# A minibinder against a fatty acid synthase-like protein from Wasmannia auropunctata

## The starting design

The target was a fatty acid synthase-like sequence, possibly a single domain, from Wasmannia auropunctata, and the binder had 90 residues. No experiment stands behind the structures or binding outcomes here; all were computed.

Target sequence: LDNHILAYRRYYCHKDKSYIILGGLGGFGLELTDWLIFRGARNVVLISRTGIKNGYQRMKVQLWKSYGVNVLIIKDIDVANIQDCEYLLRTAEKEGPVDAIFNLGVVLKDSVLKNQTAETFAESF

Starting binder: MKRKVYMLKLKKKGRSFFEKLDIALSLLEEFSEEDPIRIVAVINPGDIYLFAAFLRKKDGTPYTKEELVKEIKEFLGDDDEFEVKEITIH

The two are predicted to dock like this:
Amino acid sequence: LDNHILAYRRYYCHKDKSYIILGGLGGFGLELTDWLIFRGARNVVLISRTGIKNGYQRMKVQLWKSYGVNVLIIKDIDVANIQDCEYLLRTAEKEGPVDAIFNLGVVLKDSVLKNQTAETFAESF
Amino acid sequence: MKRKVYMLKLKKKGRSFFEKLDIALSLLEEFSEEDPIRIVAVINPGDIYLFAAFLRKKDGTPYTKEELVKEIKEFLGDDDEFEVKEITIH
Repeated sequence: LDNHILAYRRYYCHKDKSYIILGGLGGFGLELTDWLIFRGARNVVLISRTGIKNGYQRMKVQLWKSYGVNVLIIKDIDVANIQDCEYLLRTAEKEGPVDAIFNLGVVLKDSVLKNQTAETFAESF
Repeated sequence: MKRKVYMLKLKKKGRSFFEKLDIALSLLEEFSEEDPIRIVAVINPGDIYLFAAFLRKKDGTPYTKEELVKEIKEFLGDDDEFEVKEITIH
């Protein structure tokens, strides 16, 4: 059923594209990643300051890999640094064109900071 | 050459975060079959999130803010459910 009238249109990810999650090993990051994979994502790039640091994170990543999902973890990306953003995009694009970037690593209470994140990635293209 | 990025703030009350995410990502897909990147900034993930994307019409020209607002209104059917912010990249 095509639900243009309903606000519940379901999004389905593209298995040949990449999904980048800043803060992807955080609690909400793990939930979002589950959701993306449930919706068909097969290439996910998780940005974390420390990498895997507890058993739950390790279990989730191993589970996703067991489903055949390509899971890439990158440490210490600074989204205010254009060289880091270029490295991130170049690396993710090896797995497939980047479809979406989710910024979960910072609670954004300042509109300037959230605009800067969008502008930094937009300038990298 | 200046480029424009649009950020959508979805304001639907009573929806879970993932329901709002469904709506926001589906809107992007409806507007651009060739848009390779969407940027989603999550603010207060329970009720509000922002995203930005490079949106192109089917003829390859970029949307104006007014055109985008019109398309979103038609998709949602309620003008009070969203805000669009235009950001110019220098």

The binder's helix 1 laid F17, F18, L21 and L25 against a largely hydrophobic target surface that included F28, W35 and F102. On the same helix, D22 formed a salt bridge with target R39, and D22 and S26 hydrogen-bonded to the backbone of the target's R9–Y11 loop. Binder strand 2 and the loop before it paired, backbone to backbone, with target D99, I101 and N103. Binder F54, I87 and I89 rested against the target's helical stretch around N115–A122.

Each mutant was compared with the parent sequence, meaning the best design up to that point. All substitutions were in the binder.

## Helix 1, the strands and their loops

The mutant with S26N, I39R and V42I was a better predicted binder. N26 kept the serine's hydrogen bond to the backbone of target R9 and packed against target A7 and Y11. Where I39 had only grazed the target, R39 formed a salt bridge with target D99 and a hydrogen bond to target Y11. I42 packed on target N103 and L108, without the valine's backbone bond to N103. Binder E29 gained a bond to target Y11, while binder E30 lost its salt bridge to target R9. A long, positive side chain plausibly suited the site beside the aspartate, but no substitution was tested alone. All three were carried forward.

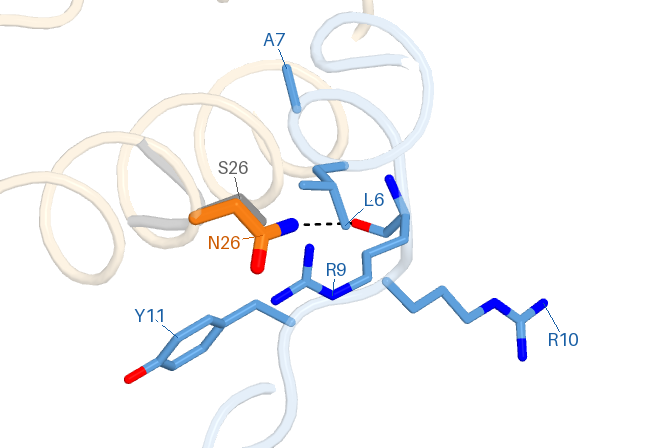
S26N beside target L6, A7, R9, R10 and Y11, with the old side chain in gray, the new one in orange and target residues in blue. These views use one predicted model apiece and draw its polar contacts as dashes; only those that persist from model to model count as bonds in the text.

V5L, D80I and K85E left predicted binding about the same. L5 packed on target A118, where the valine had made little contact with anything, and E85 gained a salt bridge to target K114. I80 gave up the aspartate's hydrogen bond to target Y8. The gains and the loss may have cancelled, or each may have mattered little. The parent sequence was kept.

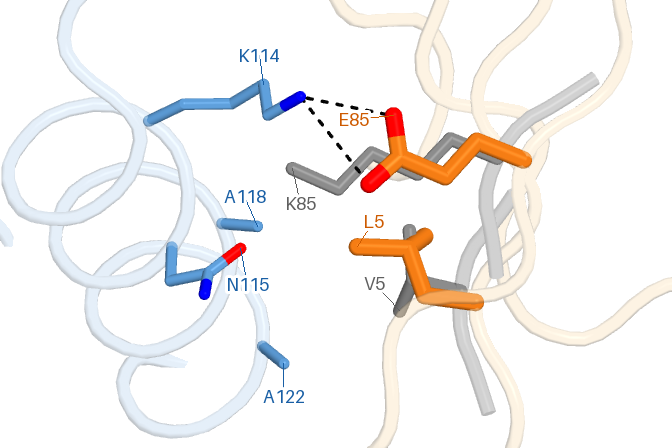
K85E and V5L with target K114, N115, A118 and A122.

With P45A, A52I and D80I, the binder was no more or less likely to bind, by the model. Positions 45 and 52 had no lasting contact with the target before or after, and I80 again only brushed target Y8. Binder N26 and I43 lost some packing at little apparent cost. This set was not adopted.

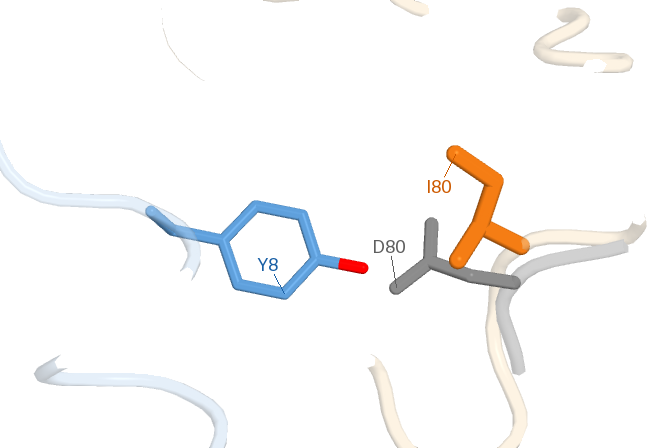
D80I next to target Y8.

L8I together with A41V gave a better predicted binder. Position 8 stayed clear of the target. V41, like the alanine before it, made backbone hydrogen bonds to target I101 and N103 and packed on target F102, while neighbouring binder I42 and I43 each lost some packing. The contacts therefore did not explain the gain. Both new residues are β-branched, a shape that favors strands, so they may have steadied the binder's sheet. Both entered the parent sequence.

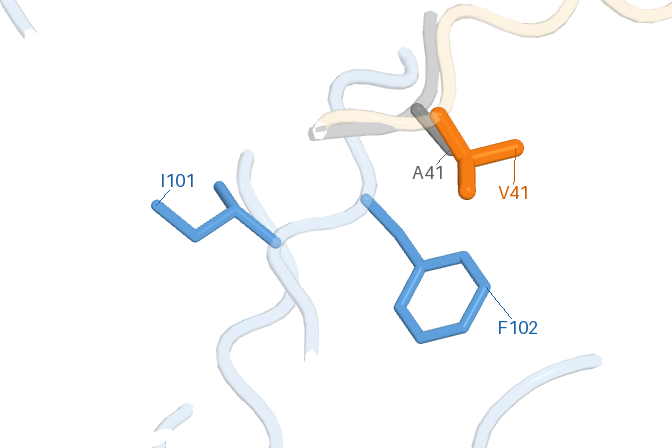
A41V against target I101 and F102.

V5L alone made no real difference to predicted binding. The longer leucine turned a glancing contact with target A118 into proper packing, but this apparently added little, and V5 was retained.

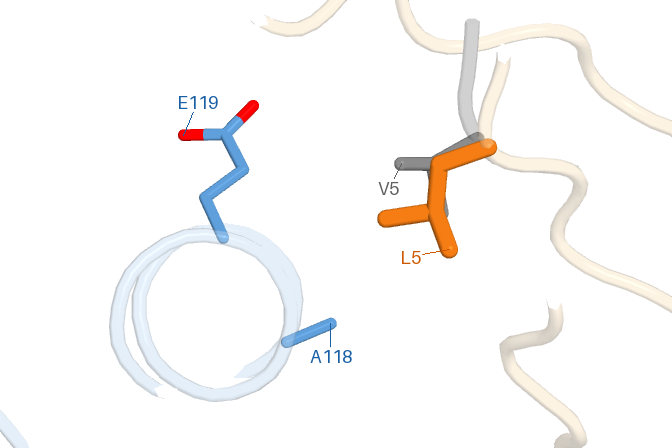
V5L near target A118 and E119.

## Contacts around the target's N-terminal segment

The combination of L25Y, L76R and D79E produced a far poorer predicted binder and was dropped. L25 had sat among target Y11, W35 and F102; the tyrosine kept W35 but otherwise leaned on target Y12. R76 lost the backbone hydrogen bond to target Y8, and E79 lost the packing on target H4. The binder shifted, and its D22 came away from target R10 and Y11. A larger, hydroxyl-bearing ring may have fitted poorly in the leucine's aromatic niche, though the other substitutions could have been responsible too.

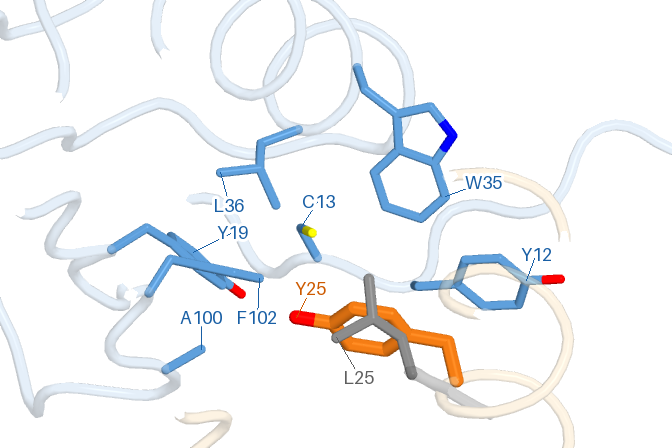
L25Y among target Y12, W35, L36, A100 and F102.

N26D, R39Q and E74D made the binder much less likely to bind, by the model. N26 had hydrogen-bonded to the backbone of target L6, A7 and R9. Aspartate lacks the amide's ability to donate such bonds, and in a displaced pose D26 bonded to the backbone of target Y11 instead. Neutral Q39 lost the salt bridge to target D99 and the backbone bond to target I101, packing on target F121. Position 74 lost only a faint contact with target N3. The changes at 26 and 39 seemed the likelier causes, and the parent sequence stood.

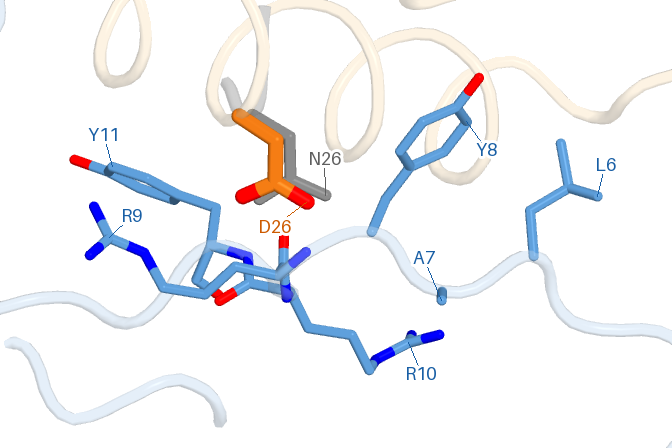
N26D along the target segment from L6 to Y11.

## The margins of the interface

M7I was neither a better nor a poorer predicted binder. The methionine had no consistent target contact in this parent, and the isoleucine just reached target L108. Binder F51 gained packing on target F121, but the substitution was not kept.

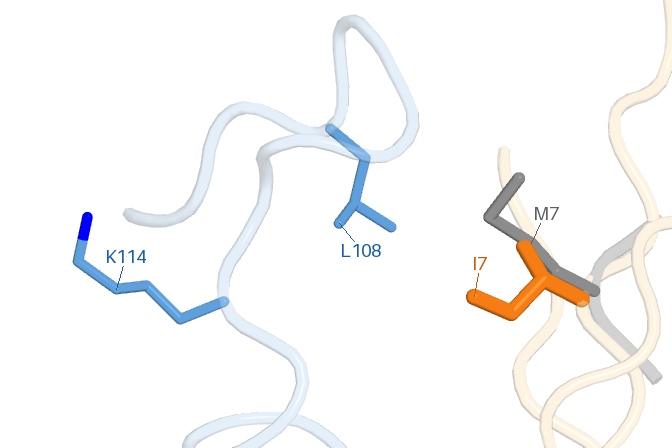
M7I near target L108 and K114.

Changing the helix 1 leucine in L28Y left the modelled likelihood of binding essentially unchanged. Neither side chain engaged the target. New packing appeared elsewhere, from binder V40 onto target F121 and from binder N44 onto target V107 and L108, without a clear benefit. The parent sequence stayed as it was.

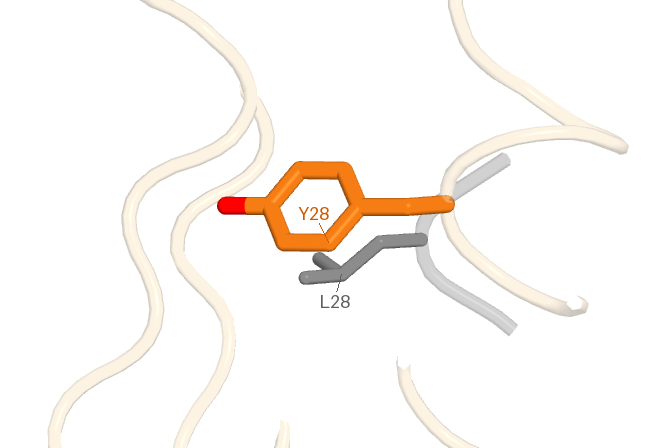
L28Y, with no target residue close enough to draw.

D80I on its own was about level with the parent sequence in predicted binding and was not adopted. Isoleucine could not replace the aspartate's hydrogen bond to target Y8 and hardly touched the ring, which suggested that this bond was dispensable.

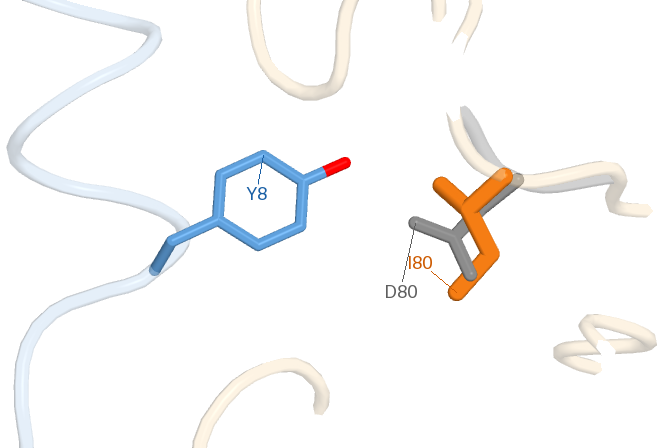
D80I beside target Y8.

## Helix 1 and the region around strand 2

The mutant carrying I23A, R38E and Y49A was a much poorer predicted binder. Shortening I23 removed its packing on target Y8. R38 had only skimmed target A122 in this parent, and E38, A49 and the original Y49 made no stable target contact. The binder moved, and its N26 lost the bonds to the backbone of target L6 and A7. Lost hydrophobic bulk or the charge reversal near target acids could have been to blame. None of the three was kept.

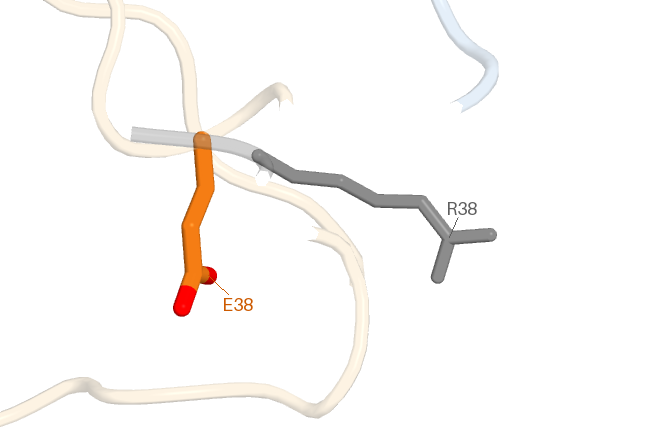
R38E, with the parent binder overlaid on the mutant's pose and no target residue within drawing range.

L28Y, P45A and D80I together made the binder more likely to bind, by the model. Y28 and A45 stayed off the target, and I80 once more lost the bond to target Y8. Elsewhere, binder R38 gained a salt bridge to target E93 and packing on target I101, and binder F18 packed on target F28. Binder N26 let go of target A7, and binder E29 lost packing on target Y11. L28Y and D80I had each been neutral alone, and P45A had been part of a neutral set, so the gain may have come from a joint, indirect adjustment. This mutant became the parent sequence.

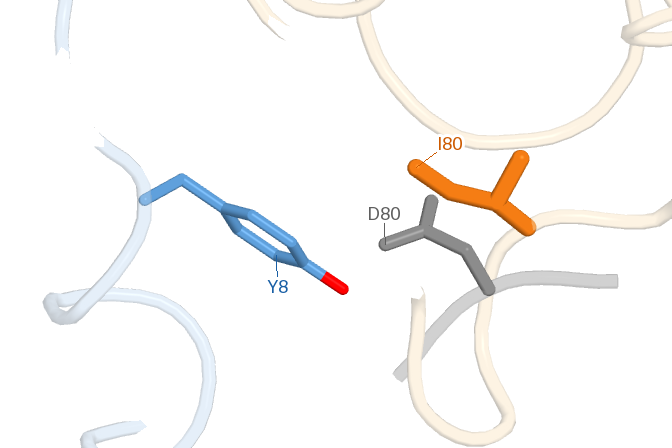
D80I and the neighbouring target Y8.

With F18H, R39P and I42D, the design was a far poorer predicted binder and was discarded. The model could not place it reliably, so only the old contacts were informative. F18 had packed on target F28, E31 and W35, and I42 on target A118 and F121; both replacements were more polar. Binder R39 had paired with the backbone of target D99 and I101 and formed the salt bridge to D99. Proline has neither a backbone NH nor a charge to do that work. Any of these changes might have sufficed.

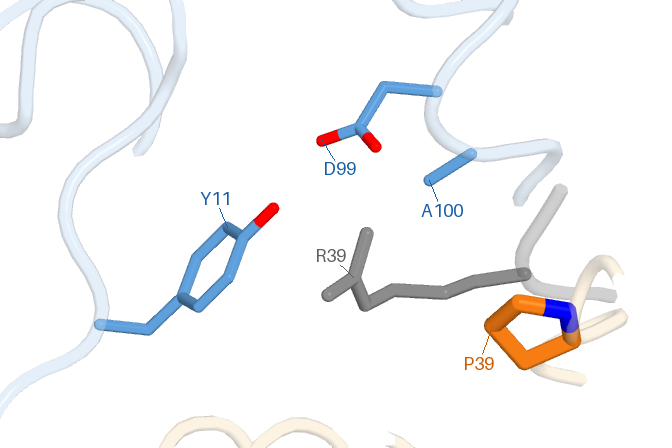
R39P laid onto the parent's pose, with target Y11, D99 and A100.

K13N plus I48S left the binder far less likely to bind, by the model. Neither position held a target contact before or after, yet the pose changed: binder L25 left target F102, and binder R38 left target I101 and F125. Replacing a strand isoleucine with small, polar serine may have loosened the binder's fold, though the contacts could not establish this. The parent sequence was retained.

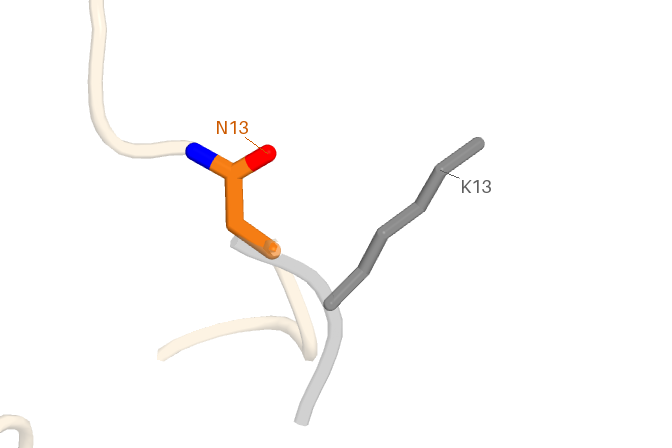
K13N, with the parent binder overlaid on the mutant's pose and no target residue near enough to show.

F17W, R38I and I42V yielded a poorer predicted binder. W17 packed on target F28 just as the phenylalanine had. I38 packed on target V98 and I101 but lost the arginine's salt bridge to target E93 and its hydrogen bond to the backbone of target F125. The smaller V42 touched target N103 in place of A118 and F121, and binder F51 also left A118. The lost polar bonds and thinner packing were both plausible causes, and the set was rejected.

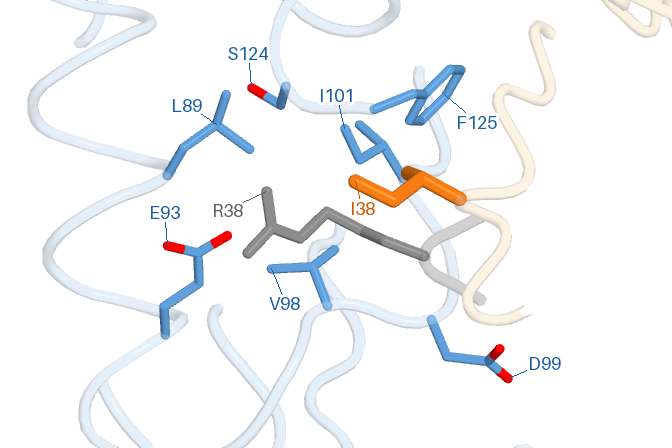
R38I among target L89, E93, V98, D99, I101 and F125.

D22R, I80V and I89M made a much poorer predicted binder. No dependable pose emerged. D22 had bonded to the backbone of target Y11 and formed a salt bridge with target R39, so an arginine there would probably have faced repulsion from target R39 and R10. I80 had been marginal, whereas I89 had packed on target A122 and E123. The charge reversal was the leading suspect, though it was not isolated, and nothing was carried forward.

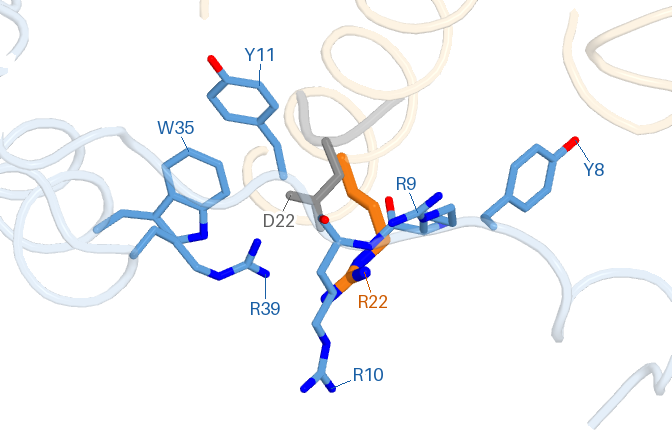
D22R laid onto the parent's pose, with target Y8, R9, R10, Y11, W35 and R39.

## The binder's C-terminus and the loop after strand 3

The T88S and H90F mutant was less likely to bind, by the model. Position 88 did not engage the target in either form. H90 had made a backbone hydrogen bond to target E123, while F90 merely grazed target E119. Binder L25 and R38 also lost packing, and new contacts from binder L21, N26 and E29 apparently did not compensate. The terminus may have been less well seated, and the parent sequence was kept.

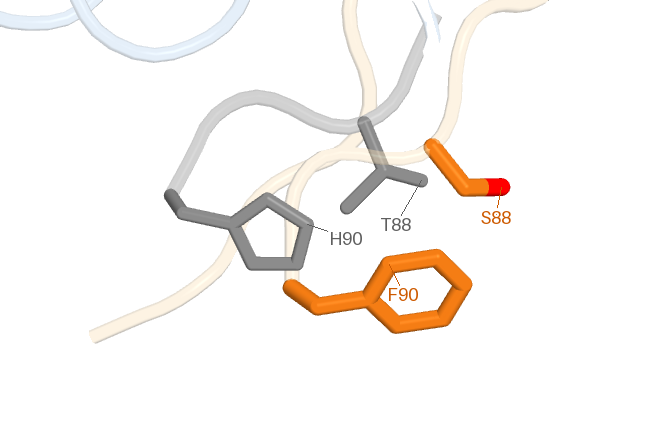
H90F and T88S, with the parent binder overlaid on the mutant's pose and no target residue close enough to draw.

L55F was a better predicted binder and became the parent sequence. Neither residue at this loop position stayed in contact with the target, but binder N26 regained its hydrogen bond to the backbone of target A7. The larger ring may have improved packing within the binder; the contacts offered no direct explanation.

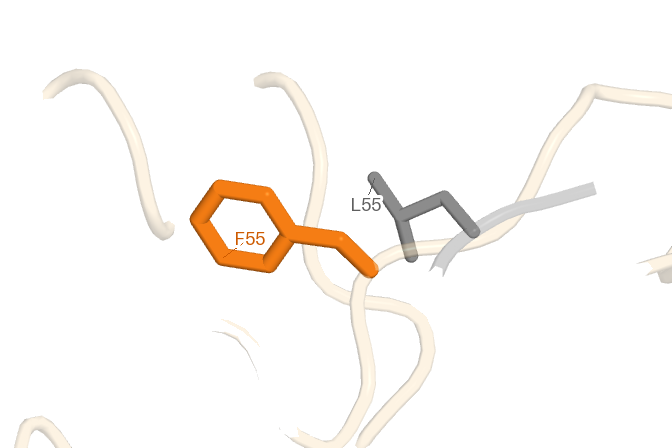
L55F, with no target residue within drawing range.

## What the predictions favor

The best design carried L8I, S26N, L28Y, I39R, A41V, V42I, P45A, L55F and D80I. It was a far better predicted binder than the starting design, and its interface was modelled with confidence.

Final binder: MKRKVYMIKLKKKGRSFFEKLDIALNLYEEFSEEDPIRRVVIINAGDIYLFAAFFRKKDGTPYTKEELVKEIKEFLGDDIEFEVKEITIH

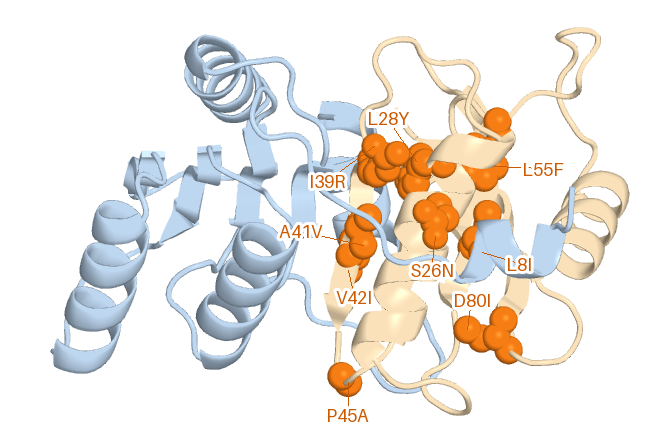
The whole final complex, with the target in pale blue, the binder in pale orange and side chains that differ from the start as orange spheres.

The predictions favored a binder strand that paired with the target's D99–N103 backbone through R39, V41 and I43. Arginine suited binder positions 38 and 39, reaching target E93 and D99 respectively. Hydrophobic V40, I42, F51 and I89 on the binder covered the target's A118–F125 stretch, and binder H90 bonded to target E123.

On helix 1, the favored designs placed nonpolar F17, F18, L21 and L25 against the target's aromatic surface of F28, W35 and F102, with I23 on target Y8. They kept an acid at binder position 22, opposite target R39, and an amide at 26 to bond with the backbone of target L6, A7 and R9.

The predictions disfavored sets that reversed or removed the charges at binder positions 22, 38 or 39, put proline or aspartate into the paired strand, or made positions 18, 25 or 48 more polar. These warnings came from combined substitutions, so the share of each remained uncertain. Extra contact at the margins, as at binder positions 5 and 7, brought no predicted gain, whereas a residue away from the target, such as binder F55, could still improve predicted binding.